Our target was a Ner winged helix-turn-helix DNA-binding domain-containing protein, or possibly one domain of it: MTRKEDPRADWHPEIIKAEIHKRGLSFRALSIQAGYSKDSLKSVLRTPCKPYQQIVADALGVAPETIWPSRYQTESYIQKAS

Our starting binder was an antibody Fv: VH: QVQLVQSGAEVKKPGSSVKVSCKASGGTSTLPQMSWVRQAPGQGLEWMGWIRPLEGKTNYAQKFQGRVIITADESSNTAYMELNSLKSEDTAVYYCAKLYYNFIRYSSGLYEELHIIWGQGTMVTVSS VL: DIVLTQTPLSLPVSLGDQASISCRSSQSLLDDDGETYLHWYLQKPGQSPKLLIYKVSNRASGVPDRFSGSGSGTDFTLKISRVEAEDLGVYFCSQWDGDDPGTFGAGTKLELK

Co-folded model of the target and the binder:
Amino acid sequence: MTRKEDPRADWHPEIIKAEIHKRGLSFRALSIQAGYSKDSLKSVLRTPCKPYQQIVADALGVAPETIWPSRYQTESYIQKAS
Amino acid sequence: QVQLVQSGAEVKKPGSSVKVSCKASGGTSTLPQMSWVRQAPGQGLEWMGWIRPLEGKTNYAQKFQGRVIITADESSNTAYMELNSLKSEDTAVYYCAKLYYNFIRYSSGLYEELHIIWGQGTMVTVSS
Amino acid sequence: DIVLTQTPLSLPVSLGDQASISCRSSQSLLDDDGETYLHWYLQKPGQSPKLLIYKVSNRASGVPDRFSGSGSGTDFTLKISRVEAEDLGVYFCSQWDGDDPGTFGAGTKLELK
């Protein structure tokens, strides 16, 4: 029996930008408020960085795993049976 | 409300150094960035540089490169500006200034409002 | 480096007049995020500068609606529709995006005739 795999795609960078803009926010404002250079948080559009991803996700009101499912999957994850 | 409080006035001789402090208080944010600006008597405003303490990054205006050192102590929310090799032309009021965003919550989401606030100024007089 | 040129350097007025102050930049201030980080300040004697207008046309909190800003690219204007005594002082334009070192115009002194 074949296992169904349905990996969700990461949001496209332009969609992430649009969602920030629709809320009247900017990567620059979020970056500066968090204490980073004006464009630091934009780096998550191309480069994984979980602390930065969390800040952007909080601003959007969604979990970061929803925006970047590929960045939160692990193959070596071990879990005890309940 | 965020406030910036600077150290008191100083009188210095040419060739010496001055270190001005600027403490941020009254807000929920840390000291994410602090800028320094000076104003000679009867003259305009002049950017000197800034610091981002979390990244340990500084950026100095070309005119002050090599003479200015901007530092910060994150635990006390205090930034410092040190100007070396003082000349009479360095007589000025020295301001710290901070750009920050205030995020306002509406039912539709968060919206940003930009703020720029200034310290009260520190007079530094350089005389022989 | 960006140079901001203000005109006039001195602007004598009567109370109730409309006032207009120009700021011209040596290069476009349109940033790569589609915003323009040009700001206006008022500095009264013995006081630190106070933000009036940020990002060309947005009034800062508590600033009366007689103040307005406009412009794009390299040319920017601050207008005061009806000058009041509390509006006297020196007005500066500034460009600062929160990261790079900012710059200031030389200032325009708004004063009574």
């Amino acid at each position: 029996m074949t296992r169904k795999e349905d990996p969700r795609a990461d949001w496209h960078p332009e969609i992430i930008k649009a969602e920030i803009h629709k809320r009247g926010l900017s990567f620059r404002a979020l970056s500066i408020q968090a204490g980073y250079s004006k464009d630091s948080l934009k780096s998550v559009l191309r480069t994984p960085c979980k602390p930065y991803q969390q800040i952007v996700a909080d601003a959007l009101g969604v979990a970061p795993e929803t925006i970047w499912p590929s960045r939160y999957q692990t193959e070596s994850y071990i879990q005890k049976a309940s | 409300q965020v406030q910036l409080v600077q150290s008191g006035a100083e009188v210095k001789k040419p060739g010496s150094s001055v270190k001005v402090s600027c403490k941020a208080s009254g807000g929920t944010s840390t000291l994410p960035q602090m800028s320094w600006v000076r104003q000679a008597p009867g003259q305009g405003l002049e950017w000197m540089g800034w610091i981002r303490p979390l990244e340990g990054k500084t950026n100095y205006a070309q005119k002050f490169q090599g003479r200015v050192i901007i530092t910060a102590d994150e635990s006390s929310n205090t930034a410092y500006m040190e100007l070396n090799s003082l000349k009479s032309e360095d007589t000025a009021v020295y301001y710290c200034a901070k750009l920050y965003y205030n995020f306002i919550r509406y039912s539709s989401g968060l919206y940003e409002e930009l703020h720029i606030i200034w310290g009260q100024g520190t007079m530094v007089t350089v005389s022989s | 480096d960006i140079v901001l040129t203000q005109t006039p350097l001195s602007l004598p007025v009567s109370l109730g007049d409309q006032a207009s102050i120009s700021c011209r930049s040596s290069q476009s201030l349109l940033d790569d995020d589609g915003e323009t980080y040009l700001h206006w300040y008022l500095q009264k004697p013995g006081q630190s500068p106070k933000l009036l207008i940020y990002k060309v046309s947005n009034r800062a909190s508590g600033v009366p609606d007689r103040f307005s800003g406009s412009g794009s690219g390299t040319d920017f204007t601050l207008k005061i529709s009806r000058v009041e005594a509390e509006d006297l002082g020196v007005y500066f334009c500034s460009q600062w995006d929160g990261d790079d070192p900012g710059t200031f115009g030389a200032g325009t002194k708004l004063e009574l005739k």

The site ran through helices and loops, offering a hydrophobic patch at L25, A29, L30 and I32, positive charges at R28 and K38, and a loop around Y36. At the start, CDR-H3 covered the patch, CDR-H2 lay against that loop, and aspartates in CDR-L1 and CDR-L3 met the charges.

I label antibody residues VH or VL, and unlabelled residues are the target's; numbering is sequential along each chain. All structures and mutation effects were inferred from computed predictions, with nothing measured. Each mutant was compared with its parent, the best design up to that point.

We began with VH E55->F / VL D99->L, which was predicted to perform worse than the parent. VH E55 had rested against Y36 and hydrogen-bonded to the S37 backbone, while VL D99 had touched S37 and K38. Hydrophobic replacements plausibly suited this polar loop poorly, but the mutant could not be placed reliably, and I cannot separate the two mutations.

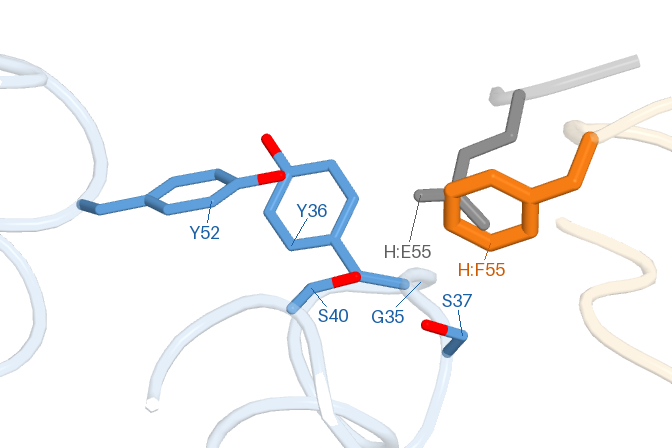
VH E55->F is shown near Y36 and S37, with the old side chain gray, the new one orange and target residues blue. These views use one predicted model apiece and draw its polar contacts as dashes; only those that persist from model to model count as bonds in the text.

In the predictions, VH P32->M / VH Y101->L appeared to compromise binding. VH P32, in CDR-H1, had only grazed I32 and G35. VH Y101, in CDR-H3, had covered A29 and I32, its backbone hydrogen-bonded to Q33. No dependable pose emerged, so the cost could have come from losing the proline's rigidity, the tyrosine's broad ring, or both.

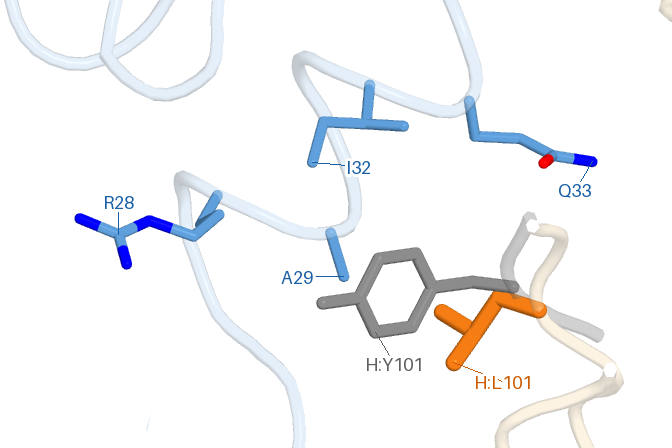
VH Y101->L is overlaid on the parent's pose beside A29, I32 and Q33.

Swapping in VH L110->I / VL Y37->R was expected to leave a weaker binder. VH L110 had leaned on L25, and VL Y37 on R28. The new arrangement was uncertain. An arginine facing R28 would invite repulsion, though the differently branched isoleucine may also have mattered.

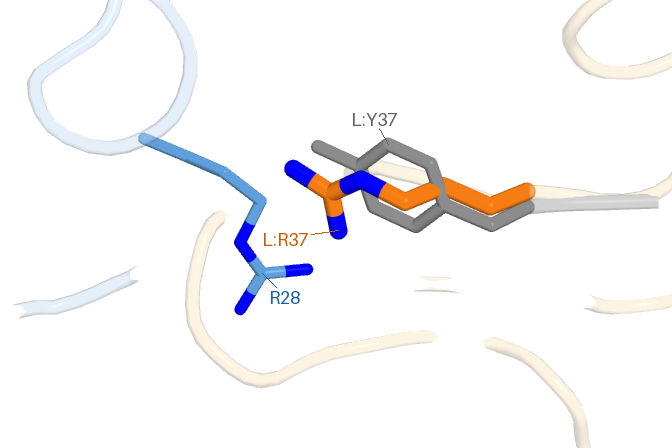
VL Y37->R is overlaid on the parent's pose next to R28.

The VH Y101->W mutant was predicted to bind less tightly than the parent. Here a single mutation was responsible. With no trustworthy pose, I can only infer that the larger indole fitted poorly where tyrosine had met A29 and I32. Being aromatic was apparently not enough.

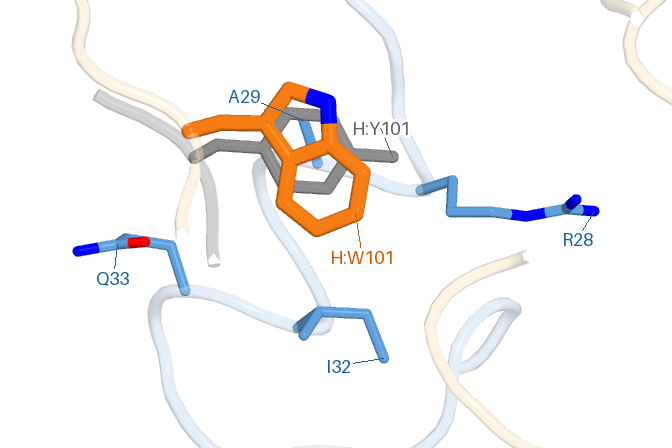
VH Y101->W is shown with R28, A29, I32 and Q33.

In the modelled complex, VL D31->T / VL D32->T bound less favorably than the parent. Both CDR-L1 aspartates had formed salt bridges with R28, which neutral threonine cannot do. VL D32 had also sat near the like-charged D39. The mutant's placement was unclear, but any relief of that repulsion seemed outweighed by the lost attraction.

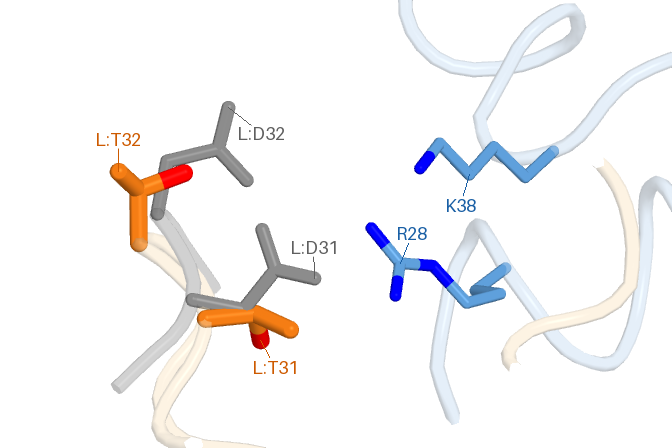
VL D31->T / VL D32->T is shown with R28 and K38.

Against the target, VL D97->E was computed to perform worse than the parent. This CDR-L3 aspartate had nestled against K38 in a salt bridge. Glutamate kept the charge and added a methylene, so reach and geometry probably mattered, although there was no reliable pose to confirm it.

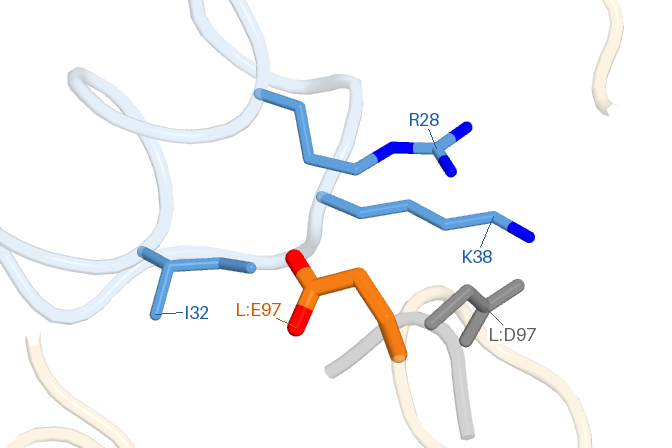
VL D97->E is overlaid on the parent's pose with R28, I32 and K38.

VH L54->K / VH G109->M appeared to boost predicted binding, and this mutant became the parent. In CDR-H2, VH K54 kept the leucine's contacts with G35 and Y36 and added a hydrogen bond to the A34 backbone. Lysine can do both jobs, with a hydrocarbon stem for packing and an amine tip for a carbonyl. VH M109, like the glycine before it, made no lasting target contact. That pointed toward the lysine, but neither mutation was tested alone.

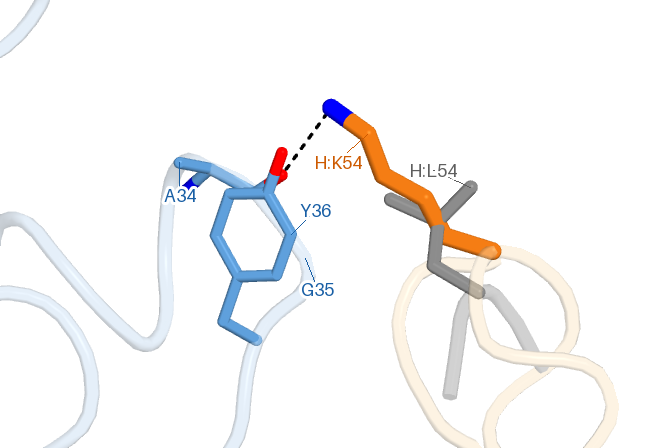
VH L54->K is shown with A34, G35 and Y36.

Introducing VH Y101->M / VL G98->V was expected to leave a far weaker binder. A flexible chain replaced the ring over A29 and I32, and a branched residue replaced a CDR-L3 glycine that had just brushed I32. Poorer packing or a strained loop could have been responsible; the complex was too uncertain to tell.

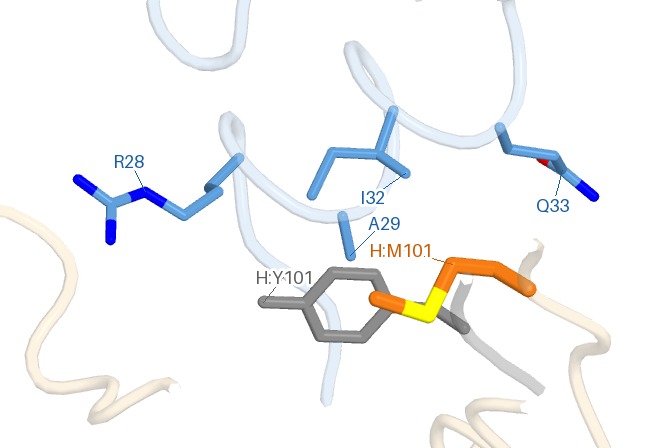
VH Y101->M is drawn with R28, A29, I32 and Q33.

The VH K54->R / VH Y101->N mutant was predicted to bind far less tightly than the parent. Its contacts could not be assigned with confidence. Small, polar asparagine was probably a poor cover for A29 and I32, and arginine's broader tip may not have reproduced the lysine's bond to A34.

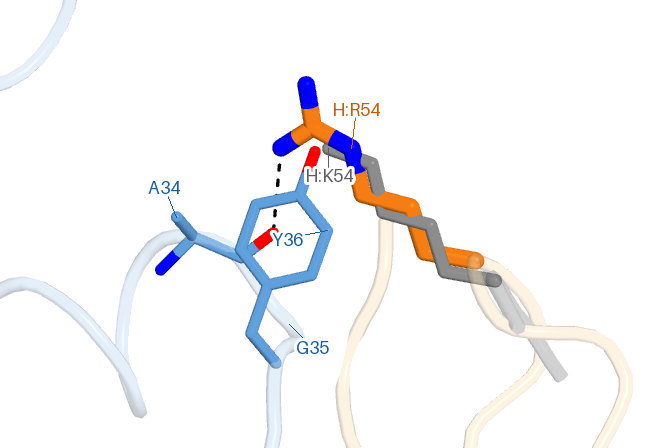
VH K54->R is drawn beside A34, G35 and Y36.

When modelled with the target, VH F103->L / VL D31->Q bound less favorably than the parent. VH F103 had spanned L25, A29, L30 and Q33, whereas leucine reached only L25. VL Q31 still met R28, but through a hydrogen bond in place of a salt bridge. Either the thinner packing or the missing charge could have explained the decline.

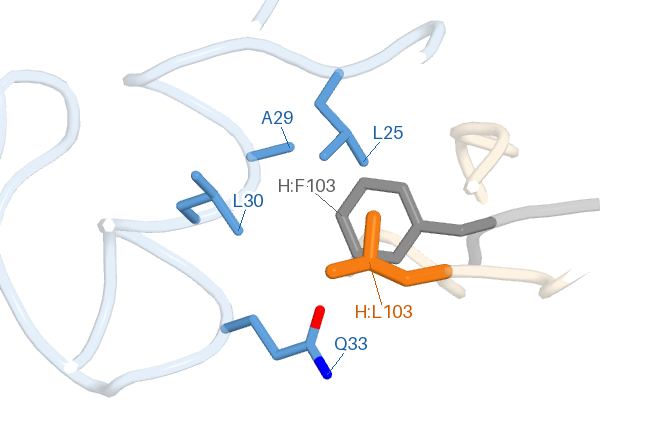
VH F103->L is shown with L25, A29, L30 and Q33.

The VH Q33->N / VL G102->A form was predicted to perform better than the parent, and both mutations were carried forward. In CDR-H1, VH Q33 had made no persistent contact, yet the shorter asparagine settled against G35. VL position 102 had no stable contact before or after. Elsewhere, VL D100 regained a salt bridge with K38 that the starting design had shown. The loops may have shifted subtly, through either mutation.

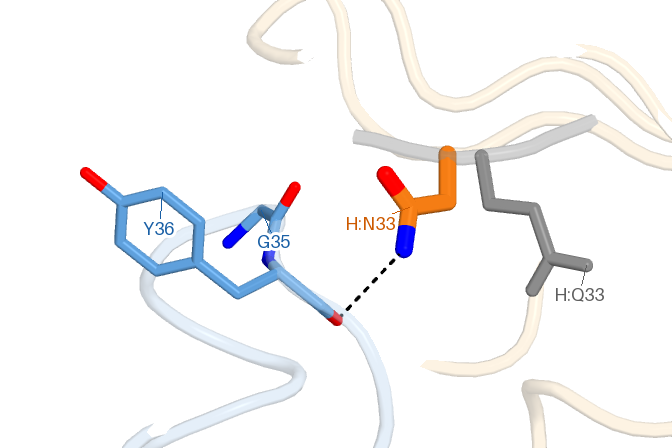
VH Q33->N is shown near G35 and Y36.

On its own, VH L110->Y appeared to strengthen computed binding, giving us a new parent. In the preceding design, the leucine had only skimmed R23, G24 and L25. Tyrosine lay against L25, and its backbone hydrogen-bonded to the backbone of R23. VH M109 now also touched R23, and VH E112 reached A29. Since the new bond used main-chain atoms, I would infer that the ring helped seat this stretch of CDR-H3.

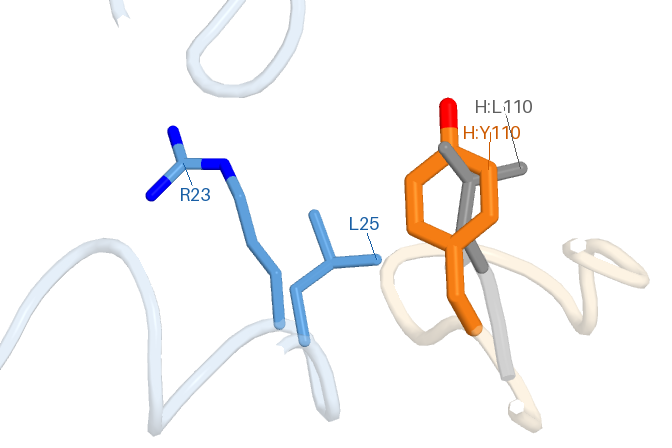
VH L110->Y is shown with R23 and L25.

Swapping in VH Y100->S / VH M109->R was expected to leave about as good a binder, so the parent stayed. VH position 100 made only glancing contact with Q33 as either residue. VH R109 kept the contact with R23 and added a hydrogen bond to the K22 backbone, with no evident net benefit for the pair.

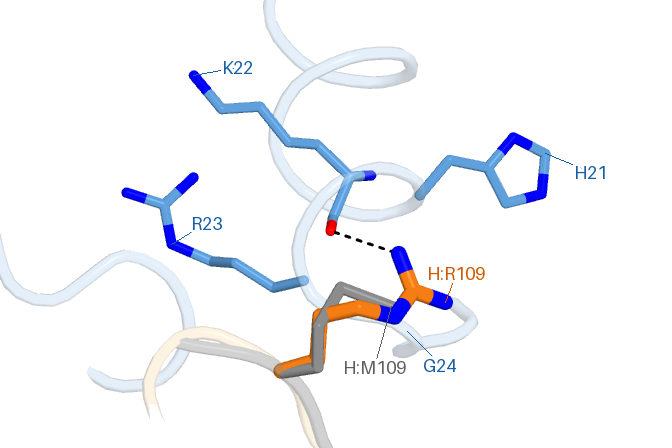
VH M109->R is shown with H21, K22, R23 and G24.

The VH K54->M / VH Y101->M mutant was predicted to bind far less tightly than the parent. VH M54 lost the lysine's hold on A34 and Y36. VH M101 still lay on A29 and I32, but its backbone bond to Q33 was gone. Further along CDR-H3, VH E112 lost its contact with L25 and its hydrogen bonds to S26, suggesting that the disturbance had spread beyond the mutated positions.

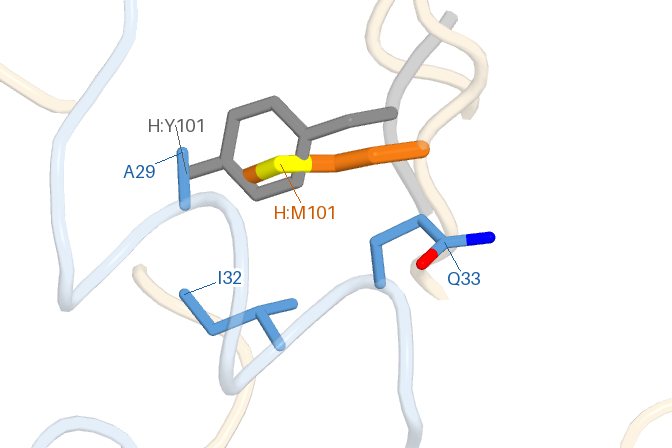
VH Y101->M is shown beside A29, I32 and Q33.

In the modelled complex, VH S108->G / VH M109->R bound about as favorably as the parent, which was retained. Glycine gave up the serine's faint touch on R23, arginine rested on R23 as methionine had, and VH Y110 gained a contact there too. This edge of the interface seemed tolerant of change.

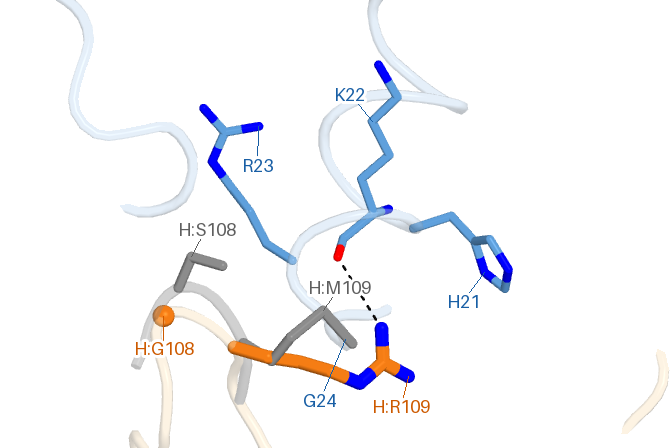
VH S108->G / VH M109->R is drawn with H21, K22, R23 and G24.

The best design overall therefore carried VH Q33->N / VH L54->K / VH G109->M / VH L110->Y / VL G102->A. It was predicted to be far better than the starting antibody, with a confidently modelled interface.

Its sequence was: VH: QVQLVQSGAEVKKPGSSVKVSCKASGGTSTLPNMSWVRQAPGQGLEWMGWIRPKEGKTNYAQKFQGRVIITADESSNTAYMELNSLKSEDTAVYYCAKLYYNFIRYSSMYYEELHIIWGQGTMVTVSS VL: DIVLTQTPLSLPVSLGDQASISCRSSQSLLDDDGETYLHWYLQKPGQSPKLLIYKVSNRASGVPDRFSGSGSGTDFTLKISRVEAEDLGVYFCSQWDGDDPATFGAGTKLELK

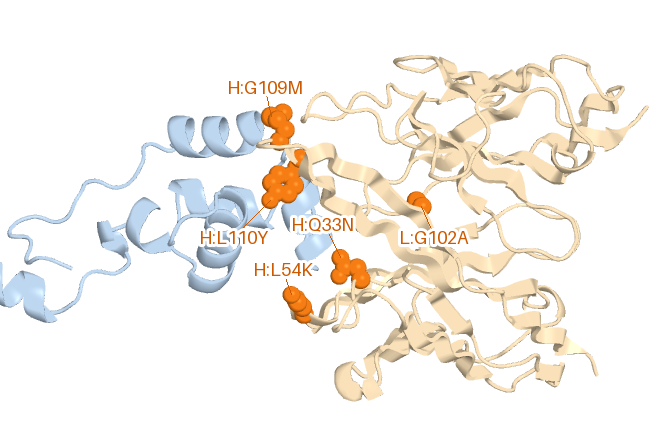
The whole final complex is shown with the target pale blue, the binder pale orange and side chains that differ from the start as orange spheres.

So what did this target want from a binder? Over the hydrophobic patch, the predictions favored aromatic rings of the appropriate size: VH Y101 on A29 and I32, VH F103 across L25, A29, L30 and Q33, and VH Y110 on L25. Beside them, VH E112 supplied hydrogen bonds to S26. Around the positive charges they favored aspartates, with VL D31, VL D32 and VL D33 facing R28, and VL D97 and VL D100 facing K38. Near A34 through Y36 they favored VH K54, which could both pack and donate a hydrogen bond, and the compact VH N33, although each arrived with a second mutation. VH positions 100, 108 and 109 left room for variation.

The predictions argued against replacing VH Y101, even with a larger ring, and against lengthening VL D97. From paired mutations, and so less certainly, they also discouraged shrinking VH F103, removing negative charge or adding positive charge near R28, and putting hydrophobic side chains in place of the acidic ones beside S37.